Engineer: What stands out on this target is an aspartate at the edge of a greasy helical patch, an acidic spot beside leucines and an isoleucine. The protein is the Ni,Fe-hydrogenase maturation factor (Hyh operon) from Terriglobia, perhaps only one domain of it. The binder is an 80-residue minibinder.

Target: MKPLLVIGLGNPLMGDDGIGWHIVARLAGDPRLPETVEVTSGGTDLLRHADQIEGRSRVVVIDAIQDAIEGNGQVGQISILDEDQLDERQQHAHHLSAVQAIGLLQLITPVRFTLLGISISSAAVANQLSPALAARMPAILDRVLQELMCTSSK
Starting binder: MEKKKNAEMIKEILEIVLKRLKKGKISPEVVERAMKEVIKMIAESGEPELEEKFEEIREKAKSFEEALKEMLKLVDKYYQ

Structure prediction before any mutation:
Amino acid sequence: MKPLLVIGLGNPLMGDDGIGWHIVARLAGDPRLPETVEVTSGGTDLLRHADQIEGRSRVVVIDAIQDAIEGNGQVGQISILDEDQLDERQQHAHHLSAVQAIGLLQLITPVRFTLLGISISSAAVANQLSPALAARMPAILDRVLQELMCTSSK
Amino acid sequence: MEKKKNAEMIKEILEIVLKRLKKGKISPEVVERAMKEVIKMIAESGEPELEEKFEEIREKAKSFEEALKEMLKLVDKYYQ
Repeated sequence: MKPLLVIGLGNPLMGDDGIGWHIVARLAGDPRLPETVEVTSGGTDLLRHADQIEGRSRVVVIDAIQDAIEGNGQVGQISILDEDQLDERQQHAHHLSAVQAIGLLQLITPVRFTLLGISISSAAVANQLSPALAARMPAILDRVLQELMCTSSK
Repeated sequence: MEKKKNAEMIKEILEIVLKRLKKGKISPEVVERAMKEVIKMIAESGEPELEEKFEEIREKAKSFEEALKEMLKLVDKYYQ
């Protein structure tokens, strides 16, 4: 079992909501991916992966955050939430579904979580990323790999 | 409001905890923390009658397994 697990959330049939799926699909074939890292698609339900999460040193969850306004450059921005930011977010009543699911998993498994949130503007039925998000994919992948390489060198 | 999404998440975590408890793969202390967190989620969703019923189950059940099974039945009944 590899110590670092990356879970990409989202439905690839729902346009930009599938960004997590698209990222892990590309990571799986990227020679820069550290050998200590396993990547997988989590679909739309993180809790279903509780057994796969069990025993890992760290889990990185990649998910869309629908907080961007189309046309002002926010699409594809990356928010990195580590254990401190996740603890703060879990104290609020109106937090992201992924943050709530992570909070529940932390109760039942002693695993360190990082959430990589990718800003999107919409999640409509489509079998491909929007042009704006697709254009940013190379930079997103570089940033994600940089984060994974820093984490795995501990 | 995502009452259906909240209910699905509550049901799912309770099912995971019950499955692990039956296999001896989760401590009673963790089970209790999970049940308290579920009650907190219900309270934050503005469901005081459901919150009270969950707390009653937690206090009166003769075992953690019984408590979890009763909580799962109540979620299904309340959110159907």

How does the starting design meet that aspartate?

Analyst: The aspartate is target Asp51, and binder Arg20, on helix 1, forms salt bridges with it and with target Glu54. Along the same helix, binder Met9, Ile13 and Ile16 cover target Leu47, Ala50, Gln100, Ala101, Leu104 and Ile108. From helix 2, binder Val30, Glu37 and Met41 reach target Ile108, Leu107 and Leu104. The structures, and every effect on binding I describe, come from a prediction model and not from a laboratory test, so whether any design really binds is unknown.

Engineer: Start with Met9 to Val on helix 1. In which direction does it shift predicted affinity?

Analyst: Downward, and by a large margin; the parent stays as it is. Met9 lies against target Leu47, Gln100, Ala101 and Leu104. With Val, the model no longer places the binder confidently, so no new contacts can be read. Probably the shorter side chain fills less of this greasy spot.

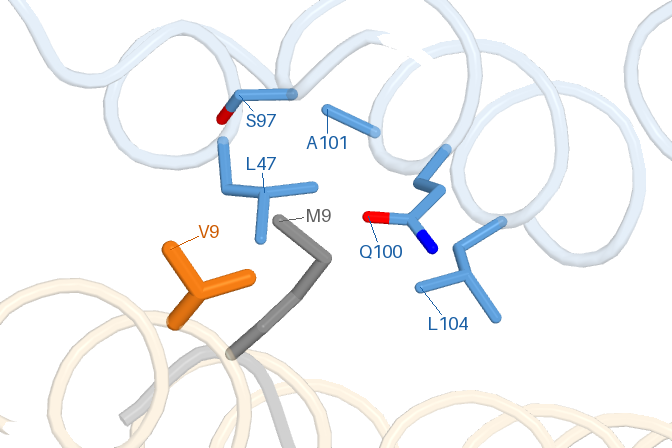
Close-up of Met9 to Val, old side chain gray and new one orange, with target Leu47, Ser97, Gln100, Ala101 and Leu104 in blue. Each close-up shows one of several predicted models, with close polar atoms joined by dashes; the text follows the consensus of the predictions, so the two can differ.

Engineer: Next, a pair: Asn6 to Thr on helix 1 and Lys25 to Arg in the loop after it. Does the pair improve predicted affinity?

Analyst: Yes, affinity is predicted to improve, so both changes carry forward into the parent. The contacts don't explain why. Asn6 only grazes target Gln100, and Thr6 has no lasting contact; residue 25 touches nothing steadily before or after. Nor can the gain be assigned to either change alone.

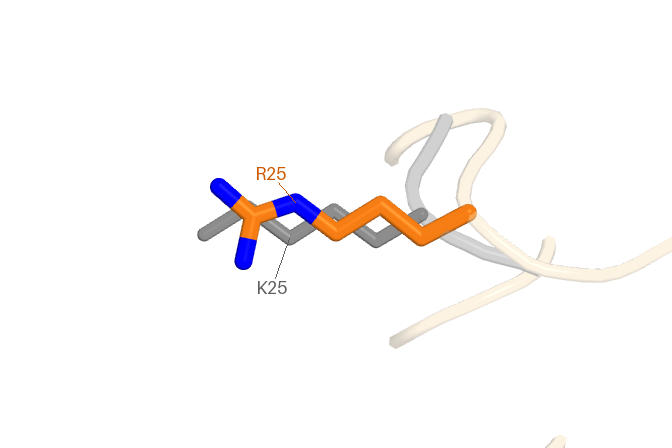
Close-up of Lys25 to Arg, with no target residue close enough to be drawn.

Engineer: On helix 2, Glu37 to Tyr. How does that mutant fare against the parent?

Analyst: It is predicted to fare worse, and the parent is kept. Glu37 rests on target Leu107; Tyr37 covers both Leu107 and Leu104, yet binder Arg20 loses a hydrogen bond to target Thr109. The larger ring may disturb the fit nearby, but the contacts don't settle it.

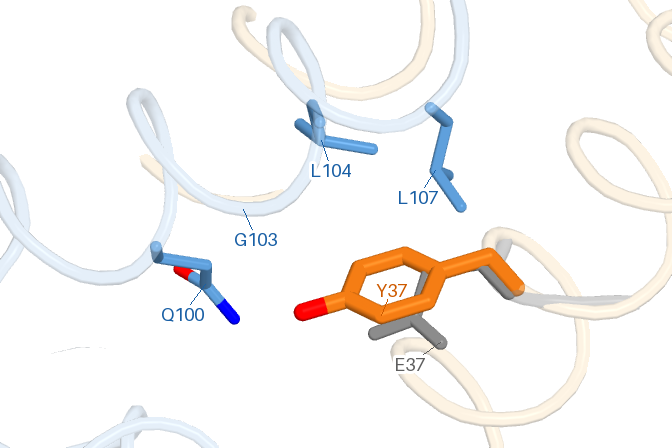
Close-up of Glu37 to Tyr, with target Gln100, Gly103, Leu104 and Leu107.

Engineer: Back to helix 1 for Met9 to Ser. Is it predicted to bind more weakly than the parent?

Analyst: Yes, the prediction is for much lower affinity, and the change is dropped. Met9 again starts against target Leu47, Gln100, Ala101 and Leu104, and again the model loses confidence in the placement. Ser is small and polar, which likely suits a mostly greasy surface poorly.

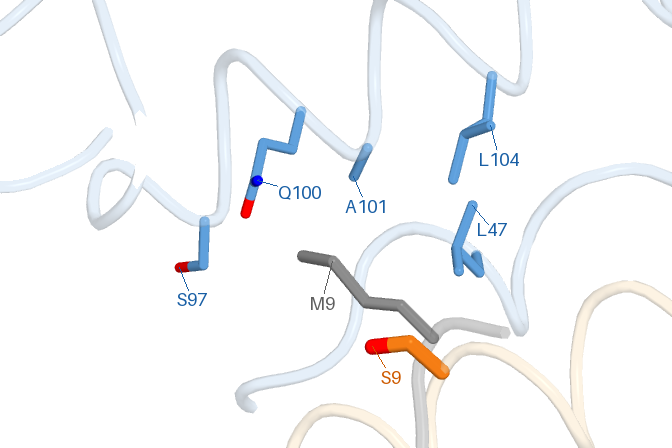
Close-up of Met9 to Ser, with target Leu47, Ser97, Gln100, Ala101 and Leu104.

Engineer: Two changes on helix 2 together: Val30 to Ile and Met41 to Ser. Is predicted binding left intact, or changed?

Analyst: Changed, for the worse, and heavily; the parent stands. Ile30 still sits on target Ile108, as Val30 does. Ser41 gives up Met41's contacts with target Gln100 and Leu104, and Arg20's hydrogen bond to target Thr109 goes too. Losing the long greasy Met is a plausible cause, but the two changes aren't separated here.

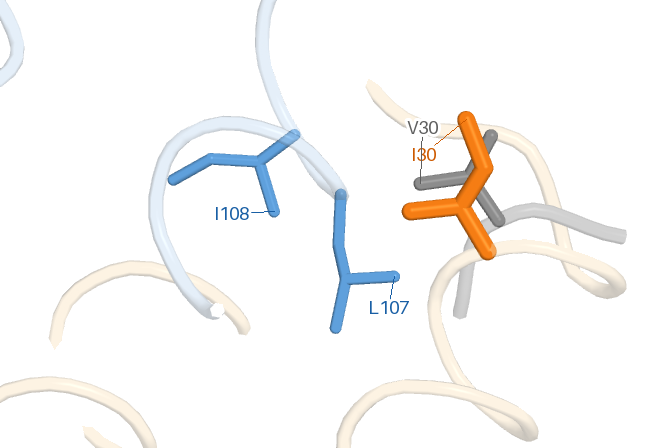
Close-up of Val30 to Ile, with target Leu107 and Ile108.

Engineer: Then Val30 to Thr by itself. Does it sacrifice predicted binding strength?

Analyst: No, strength is predicted to be about the same, so the parent isn't replaced. Thr30 keeps the contact with target Ile108, perhaps because it is close to Val in size. Binder Met41 loses its touch on target Gln100, apparently at little cost.

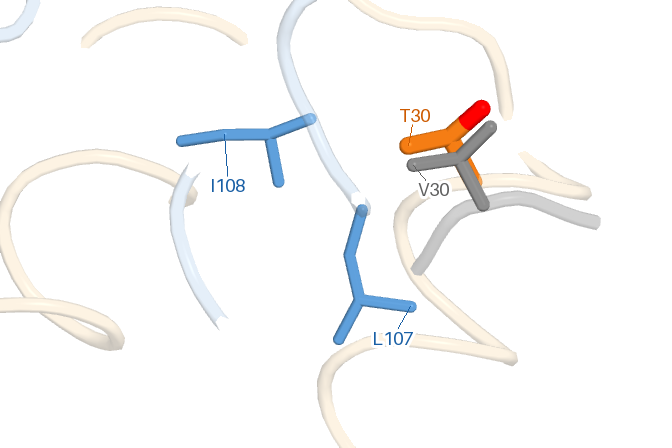
Close-up of Val30 to Thr, with target Leu107 and Ile108.

Engineer: Now the residue facing the aspartate: Arg20 to Asn. Which way does predicted affinity move?

Analyst: Downward, by a lot, and the parent remains. Arg20 has salt bridges to target Asp51 and Glu54, plus hydrogen bonds to the backbone of Ile108 and to Thr109. With Asn, the binder has no reliable placement. Asn is shorter and uncharged, so it probably can't replace that network.

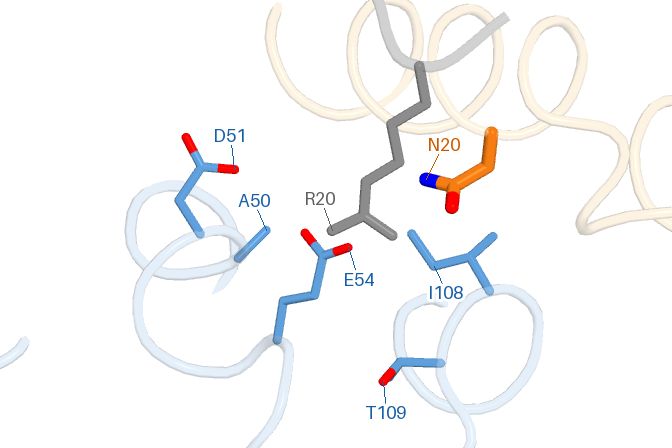
Close-up of Arg20 to Asn, with target Ala50, Asp51, Glu54, Ile108 and Thr109.

Engineer: On helix 2, Arg33 to Lys with Glu37 to Lys. Does predicted affinity improve?

Analyst: No, affinity is predicted to hold steady, and the parent is unchanged. Residue 33 grazes target Leu107 either way, and residue 37 rests on Leu107 as Glu or as Lys. Neither faces a charged partner there, which may be why reversing the charge at 37 matters little.

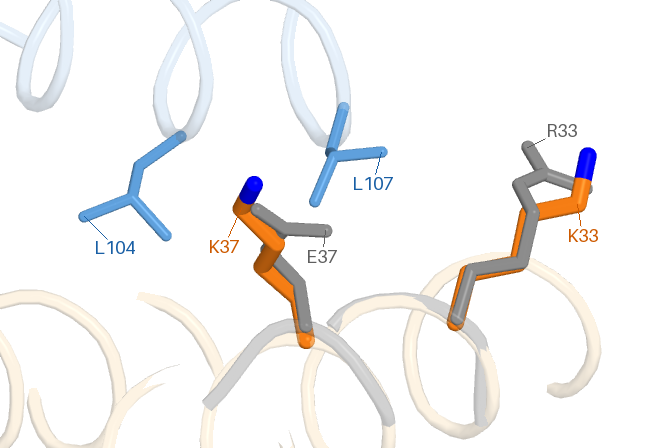
Close-up of Glu37 to Lys and Arg33 to Lys, with target Leu104 and Leu107.

Engineer: Arg20 again, this time to His. How does the mutant compare with the parent?

Analyst: It is expected to fare far worse, so Arg20 stays. The same links to target Asp51, Glu54, Ile108 and Thr109 are at stake, and the model again finds no placement it trusts. His is smaller than Arg and often uncharged, so it likely makes a weak substitute.

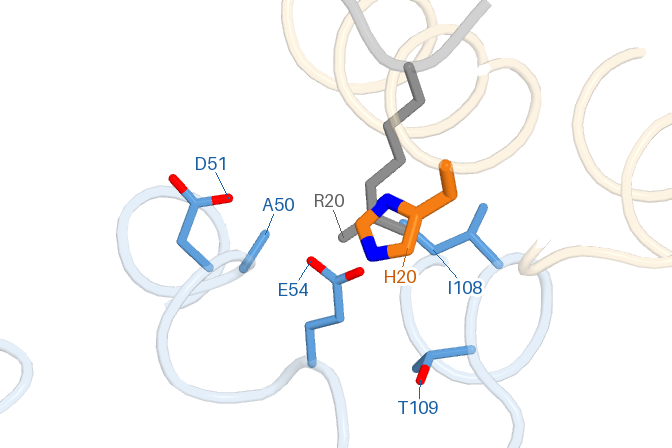
Close-up of Arg20 to His, with target Ala50, Asp51, Glu54, Ile108 and Thr109.

Engineer: And Arg20 to Trp? Is its predicted affinity lower than the parent's?

Analyst: No, it is predicted to be higher, and Trp20 joins the parent. The salt bridges go, but Trp20 covers target Ala50, Glu54, Ile108 and Thr109 and keeps a hydrogen bond to Asp51. Binder Val17 also gains contact with target Ile108, while Met41 loses Gln100. The likely reason is Trp's broad aromatic surface, which neither Asn nor His can match.

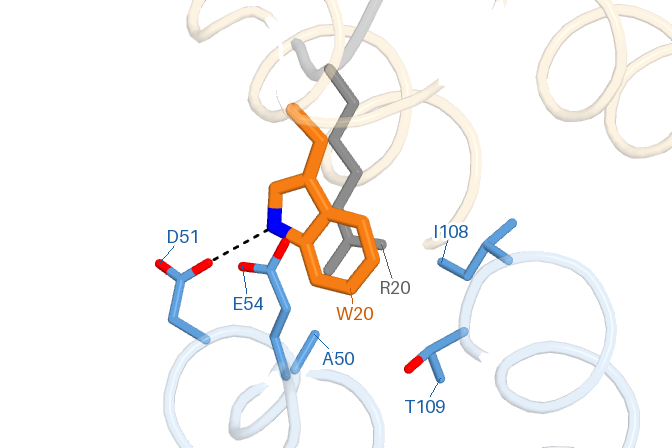
Close-up of Arg20 to Trp, with target Ala50, Asp51, Glu54, Ile108 and Thr109.

Engineer: With Trp20 in place, take Glu55 to Lys on helix 3. Is predicted binding left intact?

Analyst: Left intact, as far as the model can tell, and the parent is retained. Neither Glu55 nor Lys55 has a steady target contact. Elsewhere, binder Ile16 gains contact with target Ile108, and Arg33 gains a hydrogen bond to the backbone of Leu107, without a visible benefit.

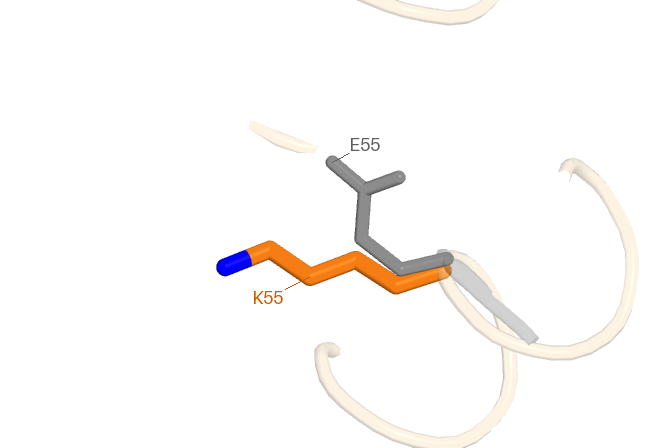
Close-up of Glu55 to Lys, with no target residue close enough to be drawn.

Engineer: In the middle of helix 1, Ile13 to Phe. Does that sacrifice predicted strength?

Analyst: No, strength is predicted to improve, and Phe13 enters the parent. Ile13 touches target Leu104 alone, whereas Phe13 reaches Leu104, Leu107 and Ile108. Binder Met9 gives up target Ala101. The larger aromatic side chain probably covers more of the greasy patch.

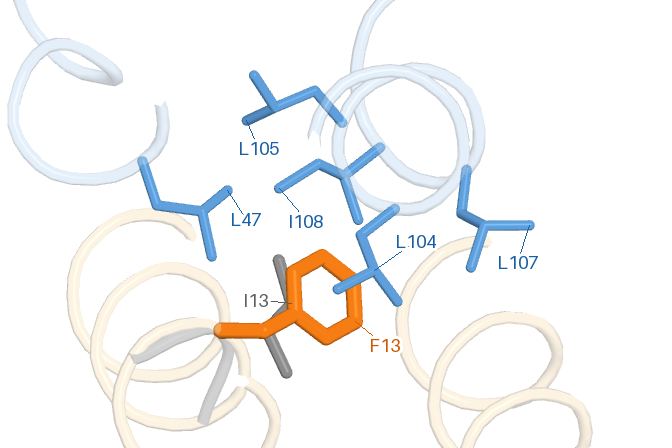
Close-up of Ile13 to Phe, with target Leu47, Leu104, Leu105, Leu107 and Ile108.

Engineer: On helix 2, Ala34 to Val. Which way does predicted affinity go?

Analyst: Neither way; affinity is likely unchanged, and the parent stays. Ala34 lies at the fringe, just grazing target Leu107 and Ile108, and Val34 does the same. The slightly larger side chain seems to add no real coverage.

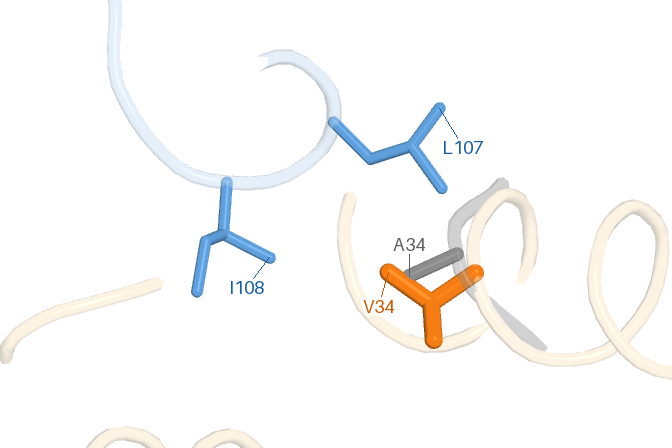
Close-up of Ala34 to Val, with target Leu107 and Ile108.

Engineer: Leu21 to Tyr on helix 1, together with Val38 to Thr on helix 2. Any predicted gain in affinity?

Analyst: No, affinity is predicted to be steady, so neither change is adopted. None of the four side chains, old or new, holds a steady contact with the target, which fits the small effect.

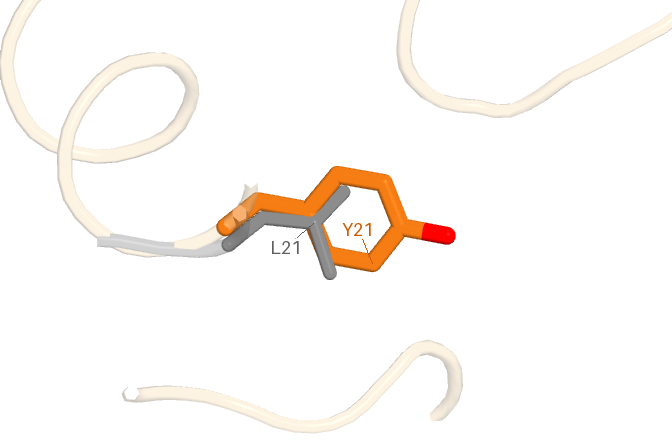
Close-up of Leu21 to Tyr, with no target residue close enough to be drawn.

Engineer: Another pair on helix 1: Phe13 to Val and Lys19 to Met. How does this mutant fare?

Analyst: Far worse than the parent, by prediction, so both are left out. Phe13 covers target Leu104, Leu107 and Ile108, and Lys19 has a salt bridge with Asp51. Afterwards the placement is unreliable. One change shrinks a greasy contact and the other removes a charge; either or both could be responsible.

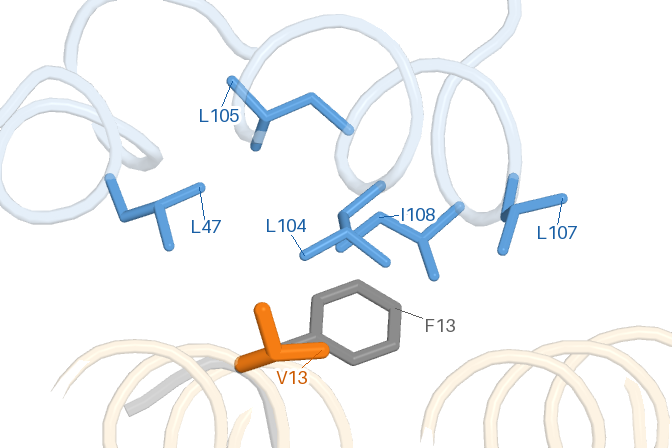
Close-up of Phe13 to Val, with target Leu47, Leu104, Leu105, Leu107 and Ile108.

Engineer: Lys19 to Arg, then. Does predicted affinity fall below the parent's?

Analyst: No, the two are predicted to be comparable, and the parent keeps Lys19. Arg19 holds the same salt bridge with target Asp51, presumably because the positive charge is preserved.

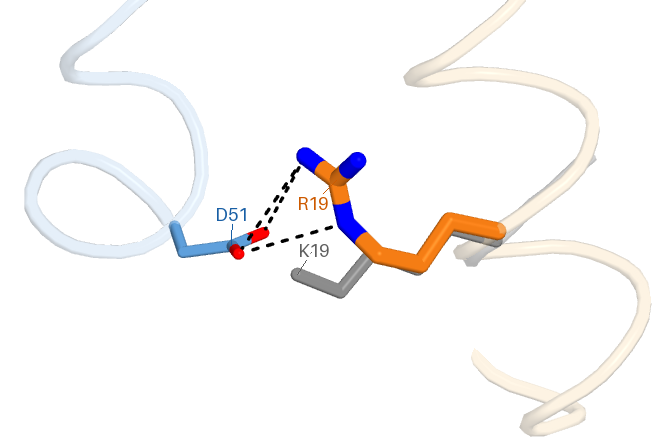
Close-up of Lys19 to Arg, with target Asp51.

Engineer: Last, Glu12 to Lys on helix 1. Does predicted binding change?

Analyst: It is predicted to stay about the same, and the parent is kept. Glu12 rests on target Leu47 with its negative charge near that of target Asp45. Lys12 keeps Leu47 and gains a salt bridge with Asp45. The charges now attract, yet no benefit appears, and the contacts don't explain why.

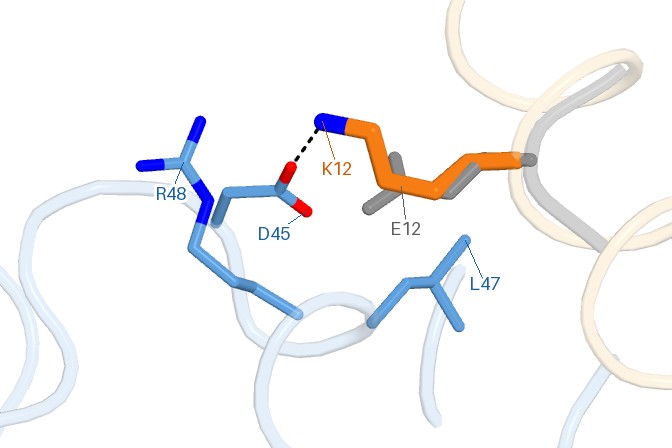
Close-up of Glu12 to Lys, with target Asp45, Leu47 and Arg48.

Engineer: So which design comes out on top?

Analyst: The parent carrying Asn6 to Thr, Lys25 to Arg, Arg20 to Trp and Ile13 to Phe. It is predicted to bind far better than the starting design, and the model is confident of its interface. There, Arg25 has a salt bridge with target Glu54, a contact not seen when that change first came in.

Final binder: MEKKKTAEMIKEFLEIVLKWLKKGRISPEVVERAMKEVIKMIAESGEPELEEKFEEIREKAKSFEEALKEMLKLVDKYYQ

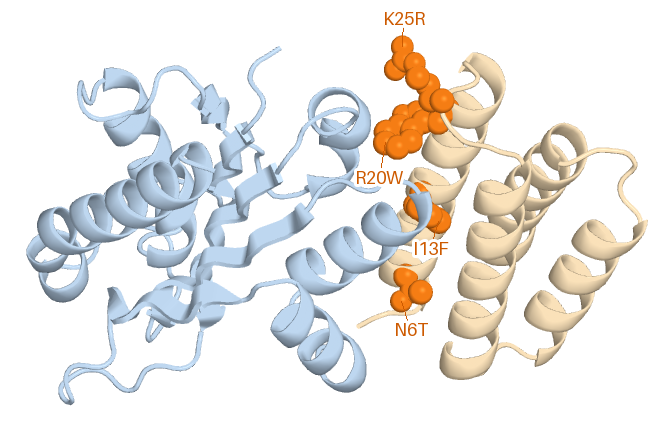
The whole final complex, target pale blue and binder pale orange, with the side chains that differ from the start as orange spheres.

Engineer: What does this target want from a binder?

Analyst: The predictions favor a greasy helix 1 with a positive charge near its end. Position 9 wants a long, flexible greasy side chain such as Met against target Gln100 and Leu104; avoid Val and Ser. Position 13 favors Phe over Ile across Leu104, Leu107 and Ile108, and Val looks risky, though it was tried only alongside the loss of Lys19. Position 20 favors Trp, which spans greasy surface and still bonds to Asp51; Arg is second best, and Asn and His are to be avoided. Position 19 accepts Lys or Arg facing Asp51, while Met there is suspect but not isolated.

On helix 2, position 30 takes Val or Thr against Ile108. Keeping Met41 on Leu104 seems prudent, though its replacement by Ser was tested only with a second change. Position 37 tolerates Glu, or Lys when paired with Lys33, but Tyr is disfavored: more contact is not always better. Position 12 accepts either charge, and positions that scarcely touch the target, such as 34 and 55, offer little to gain from the changes tried.